# Mutating a nanobody against Escherichia peptidase S24

The target, peptidase S24 from Escherichia: MKNSSITSCVQLVGEIPANTFAVVLESDSMSTSGGGVSIPNGSTVFVAPDRTAQPGNIVLALPKGTTTPVIRKLEIEGPDILLVPTNPRYPSIMLDDLSCILGVCFKIQQDI

The starting nanobody, numbered sequentially along the chain: EVQLVESGGGLVQAGGSLRLSCAASGFTSPIPLMDWYRQAPGKQRVVVASIRLNGGTSYSNSVKGRFTISRDNAKNTVYLQMNSLKPEDTAVYYCAAKTIYRLRGVEEYWGQGTQVTVSS

Structure prediction before any mutation:
């Protein structure tokens, strides 16, 4: 229990990207009980704005013409750029380009 | 306390240039989005240019190619370089900072505005 906890914390803290900021996800759009990545409602999500988003990354975005930011998985399918929720009750969002992406999500914390 | 202070407005002849600045202070975390808006007399306030913390930009069609938005993240300052100015660019220009804490919406903070007047 007490042997390596500092080492794990130090690696995560020592690798914090520049300009990192935190947001709170207040929706179940990235929640799933079926396995894979799940971000529970209420999680604090850490966002790296200087990382280039790649397919498969979880991203924070503010789609053009909207006022509500979203956290989604970035998928690129041929010419189509998609923001995909892990919760299938939410729709995917098609993007014209990557300009609405505000940063790559790289860490979550949840209080219980 | 949060403040946005615009500067650099004034009177300029058509075809001329101006550079606006907006200094943001009092924010405790990086600002994801900073925008310039303008409001011409009798018109609604409209977005002119936006810049993200990662340097990504977007422009309205009316200013594309003539205006350039930039930011200095160390100073929390955003700039608008306005070239090839036209009389229809006459407006009060406002700086806006948009922060995200909870994903229900963005929090918006506004400056007092700076007048830009382009004479023919």
């Amino acid at each position: 229990m007490k042997n390596s906890s500092i080492t794990s914390c130090v690696q995560l803290v020592g690798e914090i990207p520049a300009n990192t900021f935190a947001v709170v996800l207040e929706s179940d759009s990235m929640s799933t009980s079926g396995g894979g990545v799940s971000i529970p409602n209420g999680s604090t999500v850490f966002v790296a704005p200087d990382r280039t988003a790649q397919p498969g990354n979880i991203v924070l975005a503010l789609p053009k013409g909207t006022t509500t930011p979203v956290i989604r998985k970035l998928e690129i399918e041929g010419p189509d750029i998609l923001l995909v929720p892990t919760n299938p009750r939410y729709p995917s969002i098609m993007l014209d380009d990557l300009s609405c992406i505000l940063g790559v999500c790289f860490k979550i914390q949840q209080d219980i | 306390e949060v403040q946005l202070v615009e500067s650099g407005g004034g009177l300029v002849q058509a075809g001329g240039s101006l550079r606006l600045s907006c200094a943001a202070s009092g924010f405790t975390s990086p600002i994801p989005l900073m925008d310039w808006y303008r409001q011409a007399p009798g018109k609604q306030r409209v977005v002119v240019a936006s810049i993200r913390l990662n340097g990504g930009t977007s422009y309205s069609n009316s200013v594309k190619g003539r205006f350039t938005i930039s930011r200095d993240n160390a100073k929390n300052t955003v700039y608008l370089q306005m070239n090839s100015l036209k009389p229809e660019d006459t407006a009060v220009y406002y700086c806006a900072a948009k922060t995200i804490y909870r994903l229900r919406g963005v929090e918006e903070y506004w400056g007092q505005g700076t007048q830009v007047t382009v004479s023919s």

All structures and binding effects described here were predicted by computation, not measured.

1. The first trial made P32V in the nanobody's CDR1, where Pro32 rested against the target's Phe21. Predicted affinity fell, and the variant could not be placed reliably on the target. The proline ring may have both fitted the aromatic side chain and held the loop in shape.

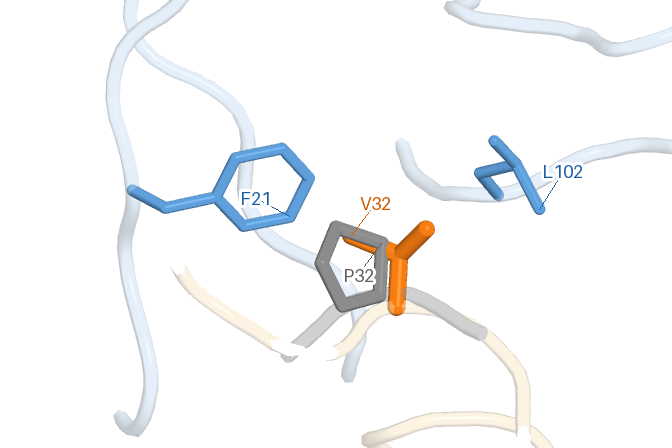
P32V beside target Phe21 and Leu102, with the old side chain gray, the new one orange and the target's residues blue. In every panel, a dashed line is a polar contact in that particular model; a bond that most other predictions lack is treated as absent in the text.

2. N54S in CDR2 came with L103I and V106A in CDR3. Asn54 grazed target Pro49, Asp50 and Ile101, and Val106 lay on target Pro69. Leu103 sat among target Val23, Leu25, Leu60, Pro69, Val70 and Ile71, its backbone hydrogen-bonded to that of Val24. The variant was predicted to bind far worse. No dependable structure emerged, though disturbed CDR3 packing was a plausible cause.

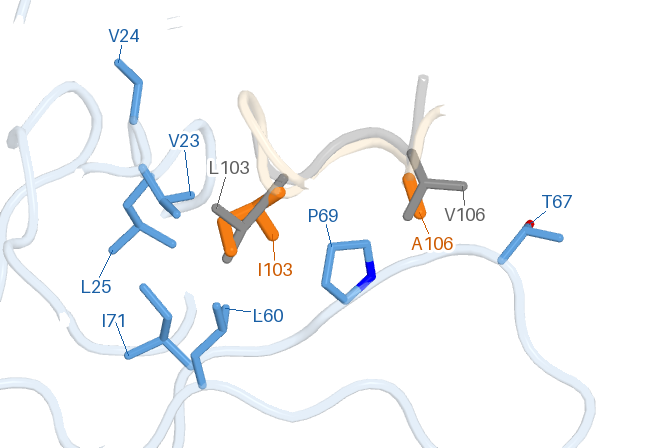
L103I and V106A with target residues including Val23, Leu25, Pro69 and Ile71.

3. S58T changed a CDR2 residue with no lasting target contact, while R104S replaced a CDR3 arginine salt-bridged to target Glu26. The pair was predicted to strengthen binding and entered the parent sequence. Ser104 only brushed target Glu26 and Thr68, but Asn54 gained a hydrogen bond to the backbone of target Pro49, and Val106 reached target Leu62. Tyr101 and Leu103 lost some packing. A smaller residue at 104 may have let the loops settle differently, although neither mutation was tested alone.

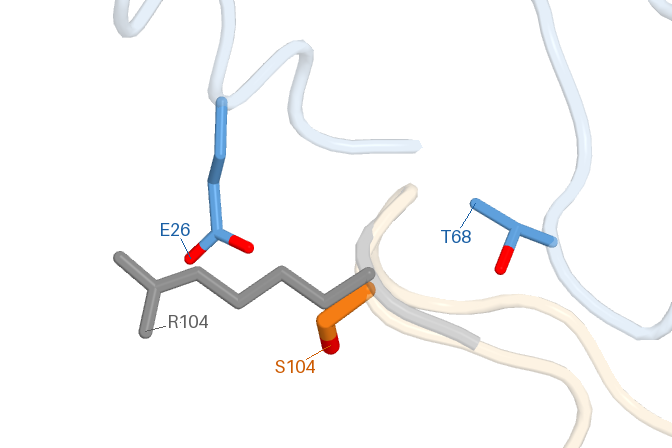
R104S beside target Glu26 and Thr68.

4. Y101G, L103T and V106A all lay in CDR3. Tyr101 and Leu103 made backbone hydrogen bonds with target Val24, and the leucine occupied its hydrophobic patch. Val106 touched target Leu62 and Pro69 and bonded to the backbone of Thr67. Predicted affinity fell sharply, and there was no trustworthy pose. Trimming these side chains together may have loosened the loop.

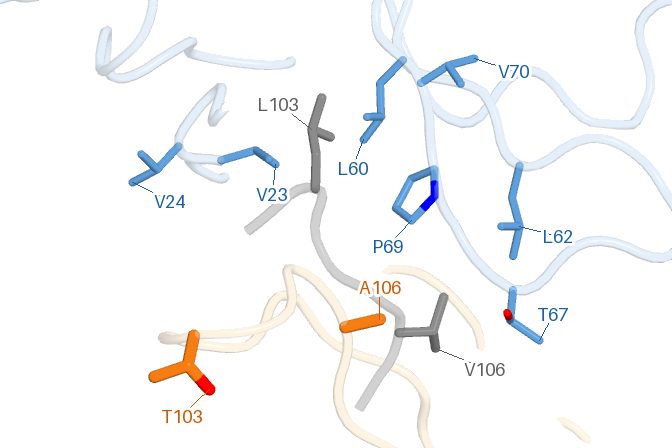
L103T and V106A laid onto the parent's pose, near target Val23, Val24, Leu62 and Pro69.

5. R102W replaced an arginine salt-bridged to target Glu26, and G105D a glycine that skimmed target Thr67 and Pro69. This variant was predicted to bind worse. Trp102 lay against target Val24 and Glu26, Asp105 found no steady partner, and Val106 lost target Leu62. Added packing by Asn54 and Tyr101 apparently did not make up for that loss and the missing charge pair.

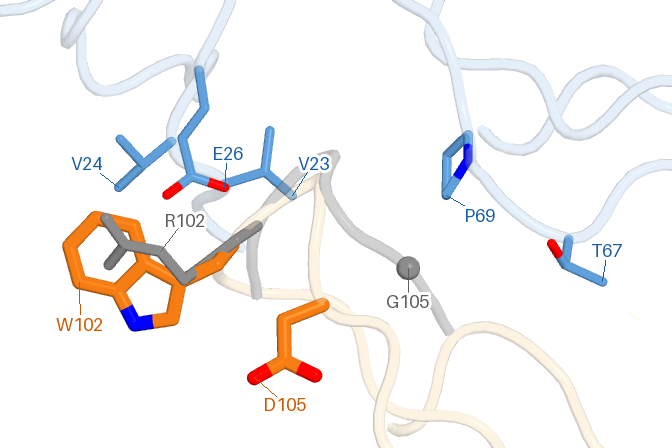
R102W and G105D with target Val24, Glu26, Thr67 and Pro69.

6. P32Y put an aromatic ring in place of the proline on target Phe21. It was predicted to weaken binding greatly, and the complex could not be modelled with confidence. Since valine had also lost ground, proline's particular shape or rigidity probably mattered more than bulk.

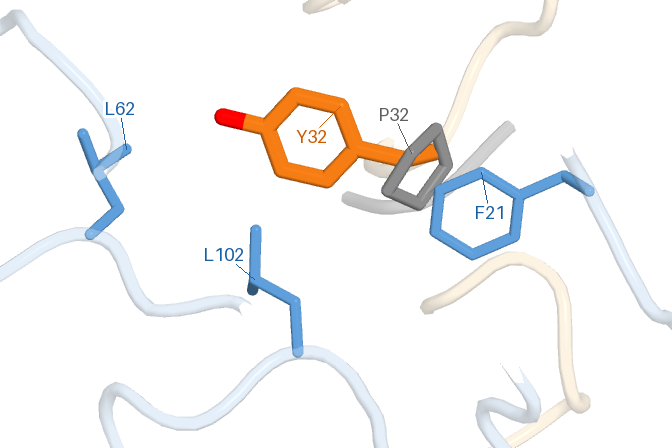
P32Y near target Phe21, Leu62 and Leu102.

7. L103T was made alone, at the leucine contacting target Val23, Leu25, Pro69, Val70 and Ile71. Predicted affinity rose sharply, and the mutation joined the parent sequence. Thr103 kept the backbone bond to target Val24 and the packing against Leu25 and Ile71, and added a hydrogen bond to the backbone of Glu26. Its hydroxyl likely satisfied a polar group beside this otherwise greasy patch. The loss in trial 4 therefore seemed to stem from the accompanying mutations, or from the combination.

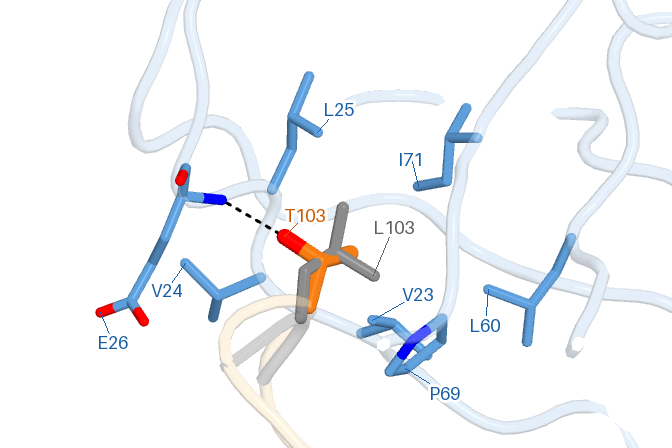
L103T with target Val24, Leu25, Glu26 and Ile71.

8. P30A, S104G and G105S came next. Pro30 in CDR1 leaned on target Asn19, Ser104 by now hydrogen-bonded to target Glu26, and Gly105 lightly touched target Thr67 and Pro69. The result was predicted to bind much worse. Ala30 and Ser105 held no steady contacts, Gly104 made only glancing ones, and Val106 lost its backbone bond to target Thr67. Any of these losses could have contributed.

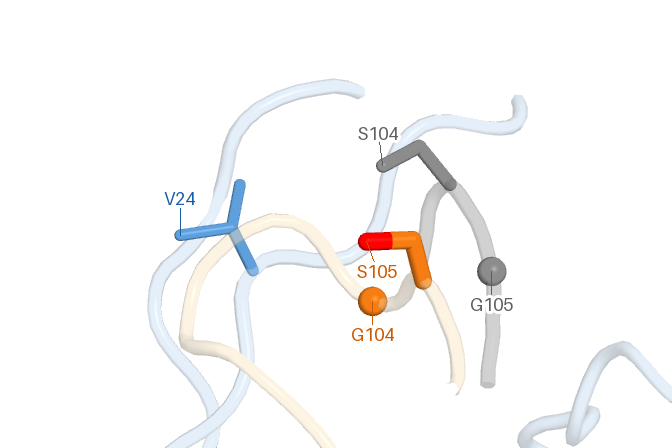
S104G and G105S near target Val24, with the parent laid onto the new pose.

9. This trial combined N54L, R102Y and S104T. Asn54 lay against target Asp50, Arg102 contacted target Val24 and paired with Glu26, and Ser104 bonded to the same glutamate. A large fall in predicted affinity followed. No reliable pose was found, but tyrosine could not supply arginine's positive charge, which may have been part of the cost.

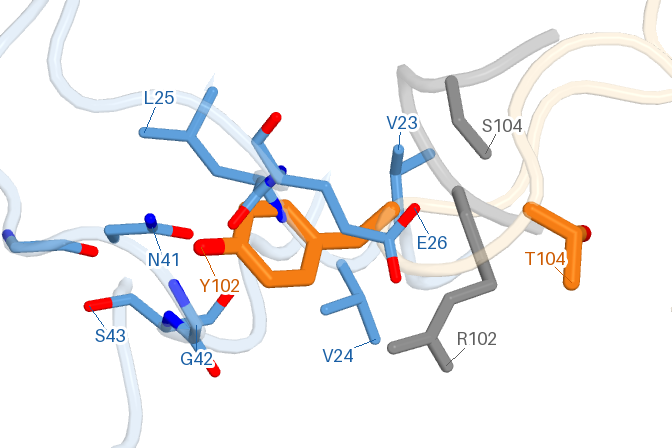
R102Y and S104T laid onto the parent's pose, near target Val24, Glu26 and Pro40 to Ser43.

10. Y101L, R102H and T103H altered the stretch that bonded to the backbones of target Val24 and Glu26 and formed the salt bridge. Together they were predicted to weaken binding severely, leaving the pose uncertain. Histidine, being mostly neutral and bulkier than threonine, plausibly suited neither 102 nor 103.

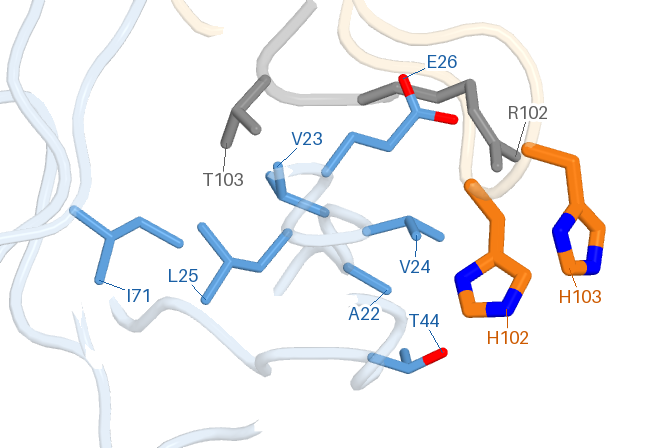
R102H and T103H laid onto the parent's pose, beside target Val24, Leu25, Glu26 and Ile71.

11. N54S shortened the residue on target Asp50, while T57A in CDR2 and E108T in CDR3 changed residues without steady target contacts. The variant was predicted to bind better and became the parent sequence. Ser54 only grazed target Pro49 and Asp50, but Arg52 gained a hydrogen bond to the backbone of target Leu98, and Val106 packed against target Thr67. The benefit may have been indirect, and could not be assigned to one mutation.

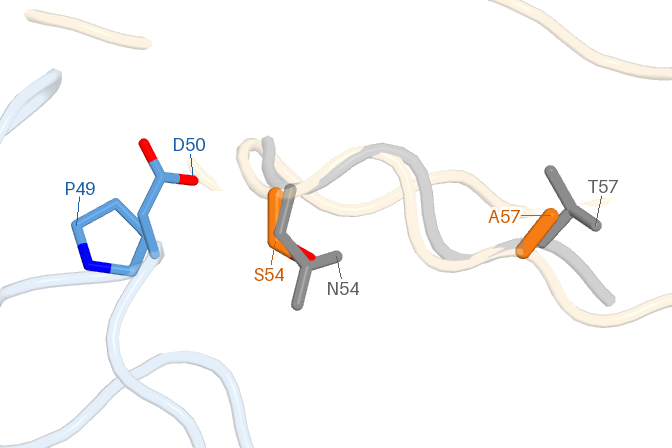
N54S and T57A with target Pro49 and Asp50.

12. T103A, G105E and V106G replaced the threonine bonded to target Glu26, the glycine near target Thr67, and the valine on target Leu62, Thr67 and Pro69. Predicted affinity dropped steeply. Without a credible pose, I could only suspect the loss of the hydroxyl and of the valine's packing.

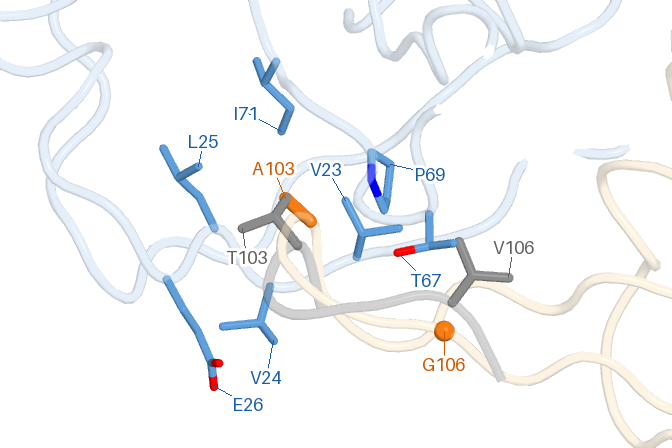
T103A and V106G with target Leu25, Glu26, Thr67 and Pro69.

13. L33D in CDR1 was paired with I100L in CDR3. Leu33 just reached target Leu62 and Leu102, and Ile100 sat on target Val23 and Pro69. The double mutant was predicted to bind far worse and had no well-defined placement. A charge beside leucines could have been costly, as could the altered branching at 100.

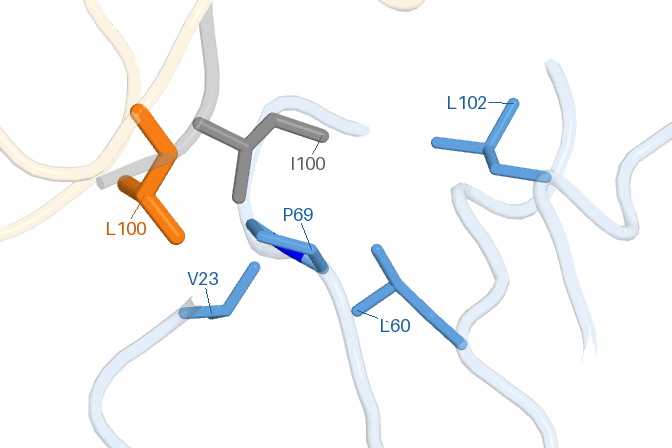
I100L laid onto the parent's pose, among target Val23, Leu60, Pro69 and Leu102.

14. T103V swapped the hydroxyl bonded to the backbone of target Glu26 for a methyl group. It was predicted to weaken binding. Val103 recovered leucine's contacts with target Val23, Pro69 and Val70 but lacked that hydrogen bond, and Val106 lost its packing on target Thr67. Because valine and threonine are nearly the same shape, this comparison pointed to the hydroxyl as threonine's advantage.

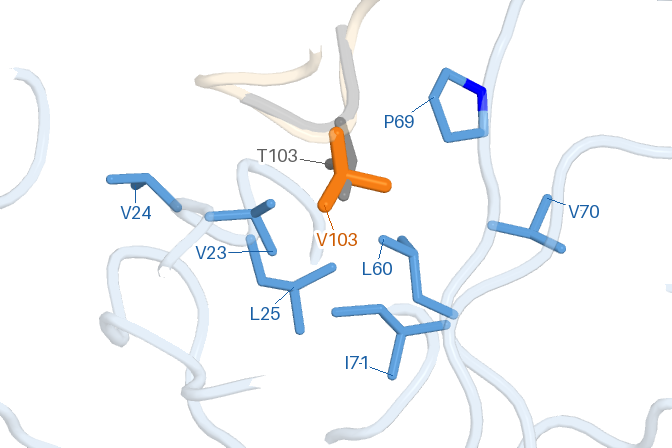
T103V among target Val23, Leu25, Pro69, Val70 and Ile71.

15. Y101N changed the residue whose backbone paired with that of target Val24. Predicted affinity fell a long way, with no convincing pose. The contacts did not explain this, since asparagine can make the same backbone bond; the tyrosine may have supported the loop's conformation.

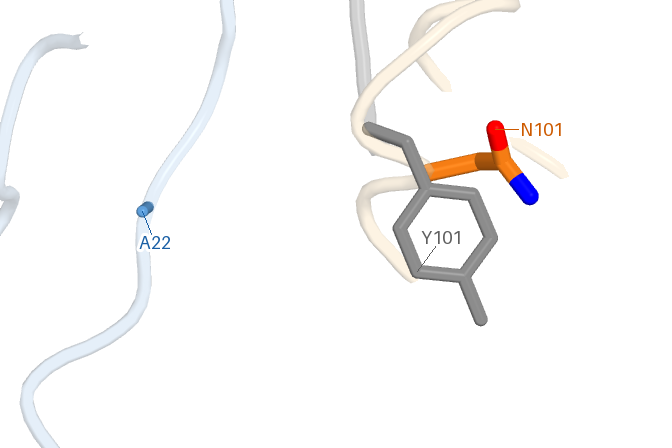
Y101N beside target Ala22.

16. L33F enlarged the side chain that lightly touched target Leu62 and Leu102. The mutant was predicted to bind much worse. Phe33 packed against both leucines, but the nanobody's Arg52 lost its hydrogen bond to target Leu98 and its packing on Ser99 and Leu102. The ring seemed to gain its contacts at the arginine's expense.

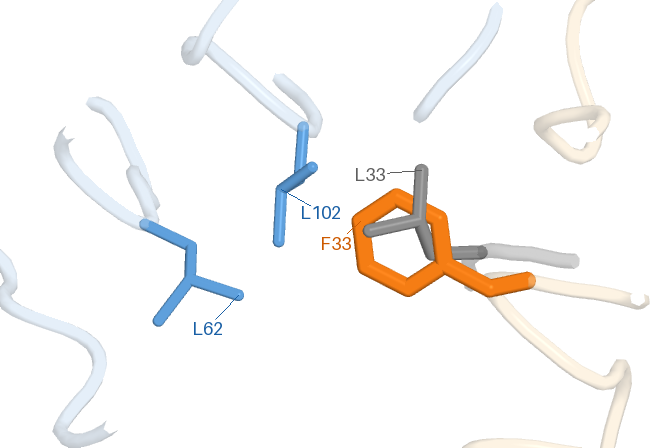
L33F with target Leu62 and Leu102.

17. S54R replaced the serine at the edge of target Pro49 and Asp50, and R102L the arginine paired with target Glu26. These mutations were predicted to weaken binding greatly. The pose was unresolved, but a missing salt bridge would fit every replacement tried at 102, and crowding at 54 was also possible.

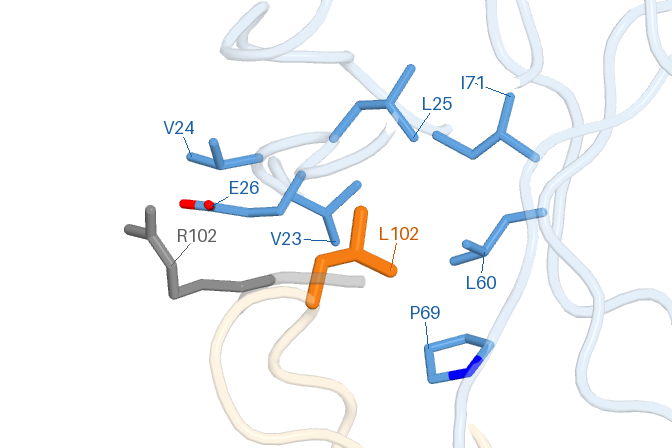
R102L near target Val23, Val24, Leu25 and Glu26.

18. S54N and T103L restored starting residues, alongside K98I in CDR3. Ser54 had grazed target Pro49 and Asp50, Lys98 had no steady contact, and Thr103 bonded to the backbone of target Glu26. Predicted affinity fell. Asn54 stayed peripheral, Ile98 brushed target Leu62, and Leu103 traded the hydrogen bond for broader packing. Given trials 7 and 14, that trade was the likeliest cause.

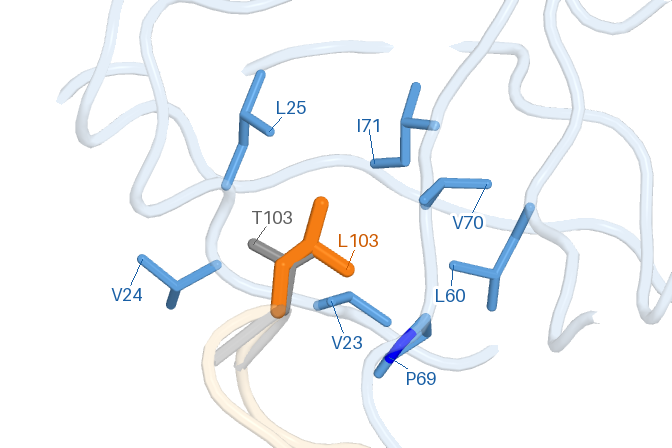
T103L among target Val23, Leu25, Pro69, Val70 and Ile71.

The best design came from trial 11. It carried N54S, T57A, S58T, L103T, R104S and E108T, had a confidently modelled interface, and was predicted to bind far better than the starting nanobody.

Its sequence: EVQLVESGGGLVQAGGSLRLSCAASGFTSPIPLMDWYRQAPGKQRVVVASIRLSGGATYSNSVKGRFTISRDNAKNTVYLQMNSLKPEDTAVYYCAAKTIYRTSGVETYWGQGTQVTVSS

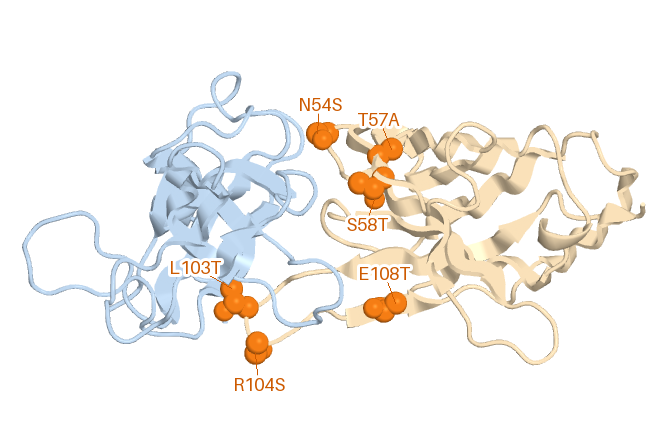
The final complex, with the target pale blue, the nanobody pale orange and the side chains that differ from the start as orange spheres.

The predictions favored a binder whose CDR3 paired with the backbone of target Val24 through Tyr101 and Thr103. The clearest preference was for threonine at 103, which packed against target Leu25 and Ile71 while hydrogen-bonding to the backbone of Glu26. That glutamate's side chain was met by a positive Arg102 and a small, polar Ser104. On either side, hydrophobic Ile100 and Val106 covered the surface around target Pro69. Positions 100, 102, 104 and 106 were only changed alongside others, so their preferences were less certain.

Outside CDR3, the favored design kept Pro30 and Pro32 on target Asn19 and Phe21, with Leu53 against both and target Pro49. Arg52 bonded to the backbones of target Leu98, Ser99 and Ile101, though neither it nor Leu53 was varied. The predictions argued against replacing the nanobody's Pro32 or Tyr101, removing the charge at 102, enlarging Leu33 to phenylalanine, or giving up the hydroxyl at 103 for more hydrophobic contact.